# Substitutions in a minibinder against yeast ribosomal protein eL31A

The target was large ribosomal subunit protein eL31A from Saccharomyces cerevisiae.

Target sequence: AGLKDVVTREYTINLHKRLHGVSFKKRAPRAVKEIKKFAKLHMGTDDVRLAPELNQAIWKRGVKGVEYRLRLRISRKRNEEEDAKNPLFSYVEPVLVASAKGLQTVVVEEDA

Starting binder sequence: SEALEDMIMVLESWADMFGVPPSKLERLKEIVKELSDKDLDALIDYAMGGEEPKHISMSDEKVRRELWRVVRELVRKYRASQ

This is the structural model for those sequences.
């Protein structure tokens, strides 16, 4: 229960293929949805929260589109509120890299 | 609906970026649930650089004016950030 509740991993999400066929005006909001779906798949939490820096990265190009690949650090954390609905949540941050192409998923463990 | 989900993603993201209080965000989410998919698509188009739609159909005129006041301000902030 302990170590399995809290975990941090880095992933690369390929938004180019996930947004294929999506009109330009809908790519940014769809990218947000796809990132939340990605985090839910890999971390198993319905409560997914995006860092302000990630939102800024997604939305900075506006109508010009969204980055094709993003390096993400996704942390699953304990919800310390009295909210019993979701005991865990996922927090998604951008990782600044020159290129996300070819990067593998890595586990970034926190001290227990 | 897909249009509603897209609009909610816009509202949540822009509230985070531009400092909209959580209670106001929740109010906006409730207001947009009343809109048709056609009106939601028109608002998304406006948000993403299109022309402001001439009319959005809502049952309560005060609620419609409330929605438009906030939407115009958020669009102004987003376009200024570009």
């Amino acid at each position: 229960a302990g170590l399995k509740d809290v975990v941090t991993r880095e992933y690369t999400i390929n938004l180019h293929k996930r947004l294929h066929g999506v009109s330009f005006k809908k790519r940014a909001p769809r990218a947000v949805k796809e990132i939340k779906k990605f985090a839910k798949l890999h971390m198993g939490t319905d409560d997914v929260r995006l860092a302000p820096e990630l939102n800024q990265a997604i939305w900075k190009r506006g109508v010009k589109g969204v980055e094709y690949r993003l390096r993400l650090r996704i942390s699953r954390k304990r919800n310390e509120e009295e909210d019993a609905k979701n005991p865990l949540f996922s927090y998604v941050e951008p990782v600044l890299v020159a290129s996300a192409k070819g990067l593998q998923t890595v586990v970034v463990e926190e001290d227990a | 609906s897909e249009a509603l989900e897209d609009m909610i993603m816009v509202l949540e993201s822009w509230a985070d970026m531009f400092g909209v209080p959580p209670s106001k965000l929740e109010r906006l989410k409730e207001i947009v649930k009343e809109l048709s998919d056609k009106d939601l698509d028109a608002l998304i188009d406006y948000a993403m650089g299109g022309e402001e739609p001439k009319h959005i159909s809502m049952s309560d005129e005060k609620v419609r004016r409330e929605l438009w006041r906030v939407v115009r301000e958020l669009v102004r902030k987003y376009r200024a950030s570009q």

All structures and outcomes reported here came from computational prediction, and none was measured.

## 1. M9E

Binder residue M9, in helix 1, lay against target residues P29, V32 and K33. For the M9E variant, the predicted strength of binding shrank, and the starting design remained the parent sequence. E9 kept those contacts and formed a salt bridge with target K36, while binder M17 gained target Q56 and binder M48 lost target G62. In this background, the new ion pair may not have repaid the cost of placing a charge against nonpolar side chains.

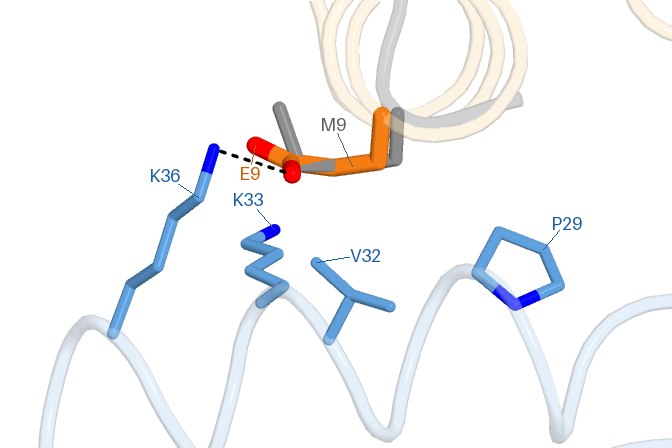
M9E beside target P29, V32, K33 and K36, with the old side chain in gray, the new one in orange and target residues in blue. Each close-up shows one of several predicted models, with close polar atoms joined by dashes; the description keeps to bonds found in a majority of the models.

## 2. D16Q

Further along helix 1, D16 touched target P52 and hydrogen-bonded to target N55. Following D16Q, the binder was predicted to bind more strongly, and this mutant became the parent sequence. Q16 preserved both interactions and added a hydrogen bond to the backbone of target L50. Glutamine is longer than aspartate and can donate hydrogen bonds, which probably let it engage the target's main chain.

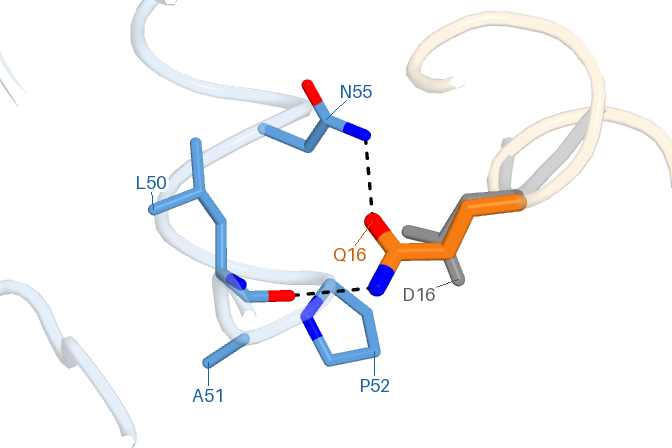
D16Q with target L50, A51, P52 and N55.

## 3. V10I+L28A

V10 in helix 1 rested on target P29 and W59, whereas L28 in helix 2 had no persistent contact with the target. Carrying V10I+L28A, the binder was expected to be weaker than the parent sequence, and the pair was discarded. I10 touched the same residues as valine, and A28 stayed off the interface. Among other shifts, binder D6 switched its salt bridge from target R30 to K26. Shortening L28 may have loosened the binder's own packing, although neither substitution was tested alone.

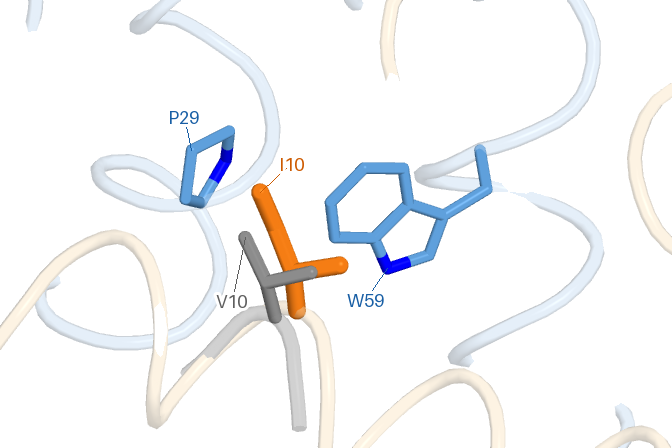
V10I with target P29 and W59.

## 4. S13E

The small S13 of helix 1 sat against target W59 and hydrogen-bonded to it. For the S13E variant, the computed strength of binding fell sharply, so serine was retained. The mutant could not be placed reliably on the target, leaving its contacts unknown. A plausible explanation is that the space beside W59 could not accommodate a longer, charged side chain.

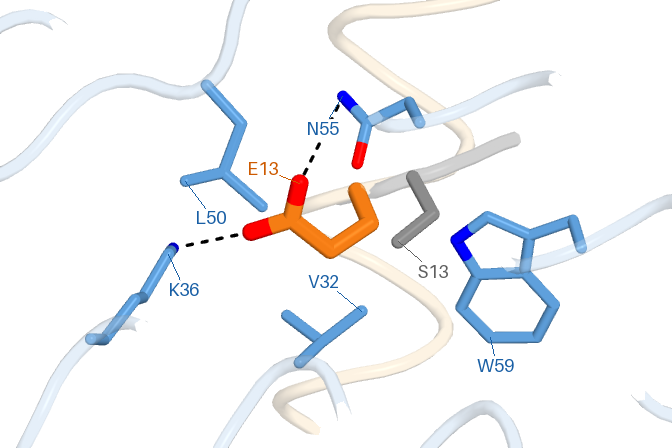
S13E with target V32, K36, L50, N55 and W59.

## 5. D6L+M9I+V10I

On helix 1, D6 formed a salt bridge with target R30, M9 touched target P29, V32, K33 and K36, and V10 met target P29 and W59. Following D6L+M9I+V10I, the binder was modelled as binding more strongly, and all three substitutions entered the parent sequence.

L6 gave up the salt bridge and lay against target K26, P29 and R30. I9 kept the methionine's partners except K36, and I10 kept those of valine. All three side chains now touched P29, suggesting a hydrophobic cluster around the proline ring and the aliphatic stems of nearby basic residues. No single substitution could be credited, and V10I had also been part of a mutant predicted to be weaker.

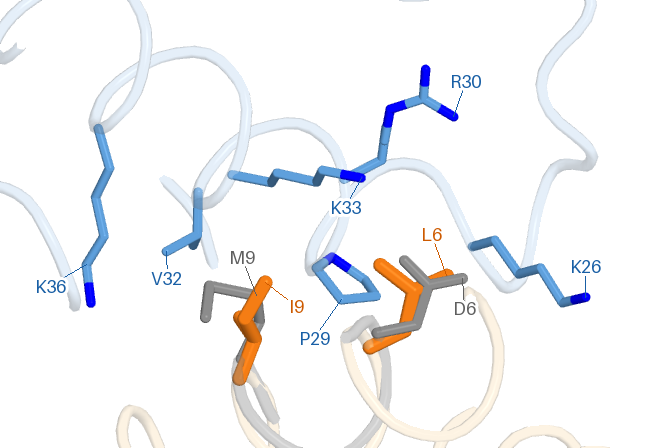
M9I and D6L with target K26, P29, R30, V32, K33 and K36.

## 6. I44Q

I44, in helix 3, only grazed target K25 and K26. Carrying I44Q, the binder was predicted to be weaker than the parent sequence, which was kept. Q44 made only marginal contact with K26, but helix 1 lost the contacts of L6 with target K26 and I10 with target W59, along with the backbone hydrogen bond from S13 to target N55. The isoleucine may therefore have helped to position helix 1 through nonpolar packing that glutamine could not supply.

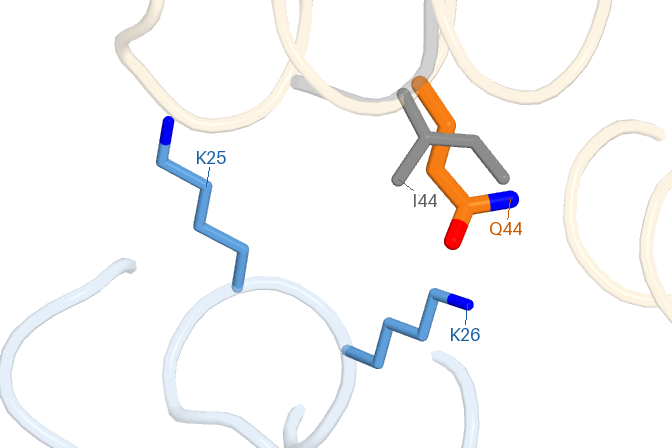
I44Q with target K25 and K26.

## 7. W14F+F18Y+S59L

Binder W14 leaned on target W59, while binder F18 (helix 1) and S59 (a loop) had no stable target contacts. For the W14F+F18Y+S59L variant, the predicted strength of binding persisted at about the same level, and the parent sequence stood. F14 still met W59, and neither Y18 nor L59 joined the interface. Binder S13 and Y78 lost hydrogen bonds to target N55 and W59, respectively, while binder M17 gained target Q56. These shifts were apparently minor or offset one another.

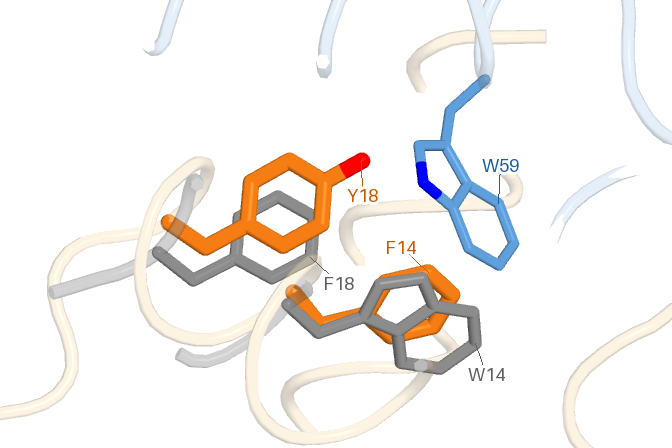
W14F and F18Y with target W59.

## 8. W14F

This mutant changed only binder W14, a neighbour of target W59. Following W14F, the binder was computed to bind about as strongly as before, and the substitution was not adopted. F14 maintained the contact, although binder I10 and M17 parted from target W59 and N55, respectively, and binder Y78 again lost its hydrogen bond. A smaller aromatic ring seemed sufficient here.

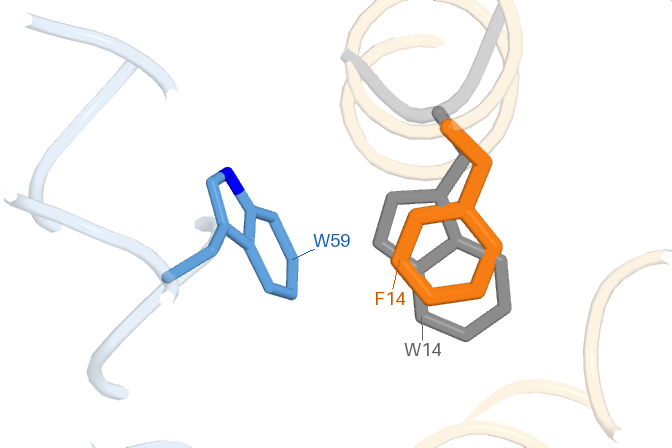
W14F with target W59.

## 9. L6W+S13I+Y78V

Binder L6 lay on target K26, P29 and R30. S13 hydrogen-bonded to target W59 and, through its backbone, to N55, while Y78 in helix 4 touched W59 and hydrogen-bonded to its backbone. Carrying L6W+S13I+Y78V, the binder was expected to be far weaker than the parent sequence and was set aside. No dependable bound structure emerged. Crowding and the loss of the hydroxyl at position 13 would agree with S13E, but the bulky W6 or shortened V78 could also have contributed.

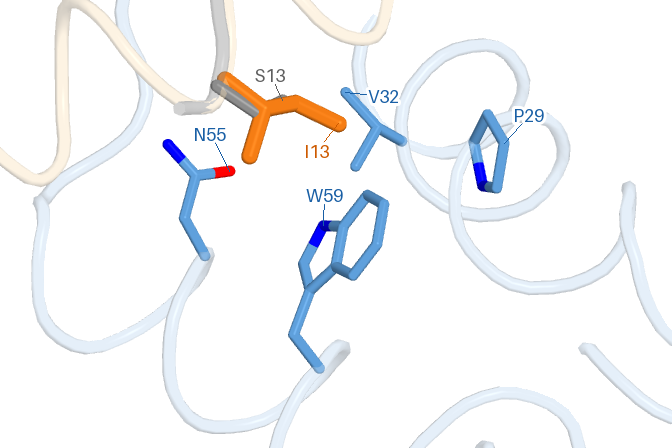
S13I with target P29, V32, N55 and W59.

## 10. I9V

Binder I9 spanned target P29, V32 and K33. For the I9V variant, the modelled strength of binding shrank slightly, and isoleucine stayed. V9 held P29 and V32 but no longer reached K33, and binder I10 lost target W59. Removing a methylene group probably left this patch a little less well filled.

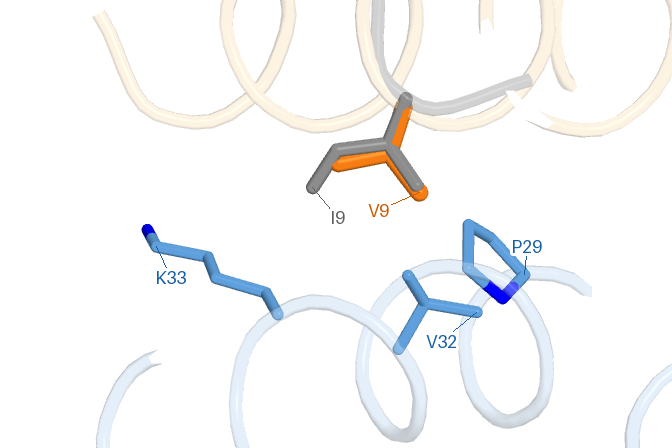
I9V with target P29, V32 and K33.

## 11. I9E

The same isoleucine, resting on target P29, V32 and K33, was next replaced by glutamate. Following I9E, the binder was predicted to bind about as strongly as before, and the parent sequence was unchanged. E9 left P29 and V32, lay along target K33 and K36, and formed a salt bridge with K36. Binder S13 also gained a hydrogen bond to target N55.

Polar gains may have balanced the lost packing. In the less favourable M9E mutant, the glutamate had stayed against the nonpolar residues, although the two comparisons involved different parent sequences.

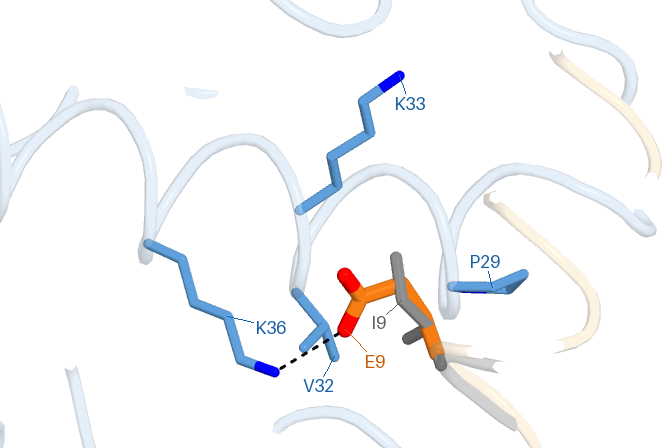
I9E with target P29, V32, K33 and K36.

## 12. M48A

M48, in helix 3, reached target K25, W59, G62 and V63. Carrying M48A, the binder was predicted to be little different from the parent sequence, so methionine remained. A48 touched only K25 and V63. Elsewhere, binder S13 and Y78 gained hydrogen bonds to target N55 and the V63 backbone, respectively. These adjustments may have compensated, or the methionine's extra contacts may have contributed little.

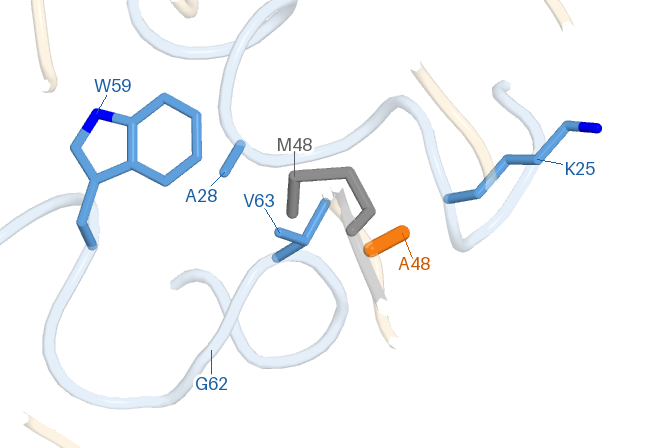
M48A with target K25, A28, W59, G62 and V63.

## 13. M7F+E34Q

Neither M7 in binder helix 1 nor E34 in helix 2 touched the target consistently. For the M7F+E34Q variant, the predicted strength of binding grew slightly, and it became the parent sequence. F7 and Q34 likewise stayed off the interface, so the contacts did not explain the gain.

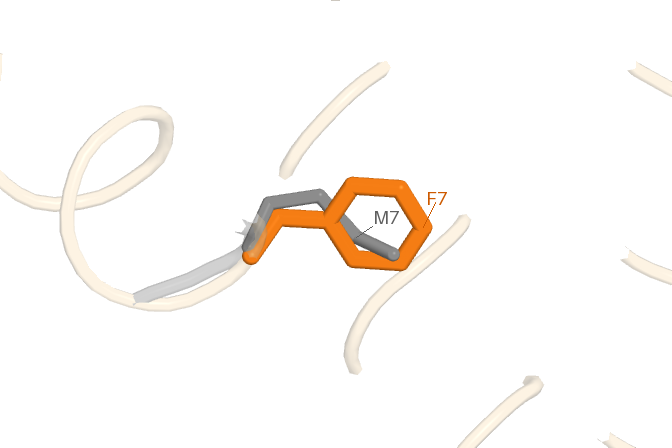
M7F, with no target residue close enough to be drawn.

## 14. S13W+M17I+Y78R

Binder S13, M17 and Y78 all bordered target W59, with S13 and Y78 also hydrogen-bonding to it. Following S13W+M17I+Y78R, the binder was computed to bind far more weakly, and the mutant was rejected. W13 lay against target N55 and W59 without the serine's hydrogen bonds, I17 made no lasting contact, and R78 scarcely reached W59. Binder W14 also lost W59. The substitutions together appeared to dismantle the pocket around this tryptophan, though their separate effects were unresolved.

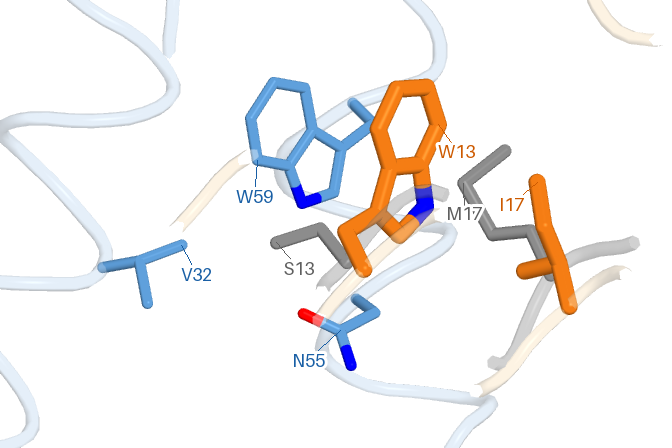
S13W and M17I with target V32, N55 and W59.

## The resulting design and the target's preferences

The best design was mutant 13, which carried D6L+M7F+M9I+V10I+D16Q+E34Q. It was predicted to bind far more strongly than the starting design, and its interface was modelled with confidence.

Final binder sequence: SEALELFIIILESWAQMFGVPPSKLERLKEIVKQLSDKDLDALIDYAMGGEEPKHISMSDEKVRRELWRVVRELVRKYRASQ

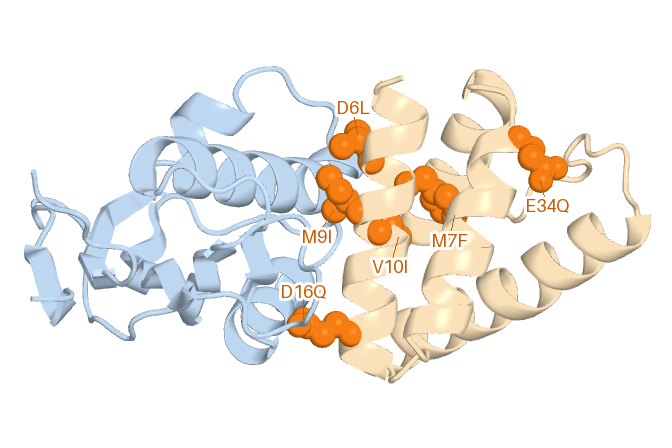
The final complex, with the target in pale blue, the binder in pale orange and side chains that differ from the start as orange spheres.

The predictions favoured a binder whose first helix covered target P29 and W59. Aliphatic residues at binder positions 6, 9 and 10 suited the P29 patch as a group, while I10, S13, W14, M17, M48 and Y78 surrounded W59. Glutamine was preferred to aspartate at position 16, where it reached the backbone of target L50. Binder E2, E5, E12, D41 and D45 paired with target R30, K33, K36, K26 and K25, respectively, although these acidic positions were never varied.

Phenylalanine at binder position 14, alanine at 48 and glutamate in place of I9 were tolerated without benefit. The predictions disfavoured glutamine in place of the nonpolar I44 and, slightly, valine in place of I9. Above all, they favoured keeping a small, hydrogen-bonding serine at position 13 beside target W59: every mutant that enlarged it, alone or with other substitutions, suffered a large loss in predicted binding.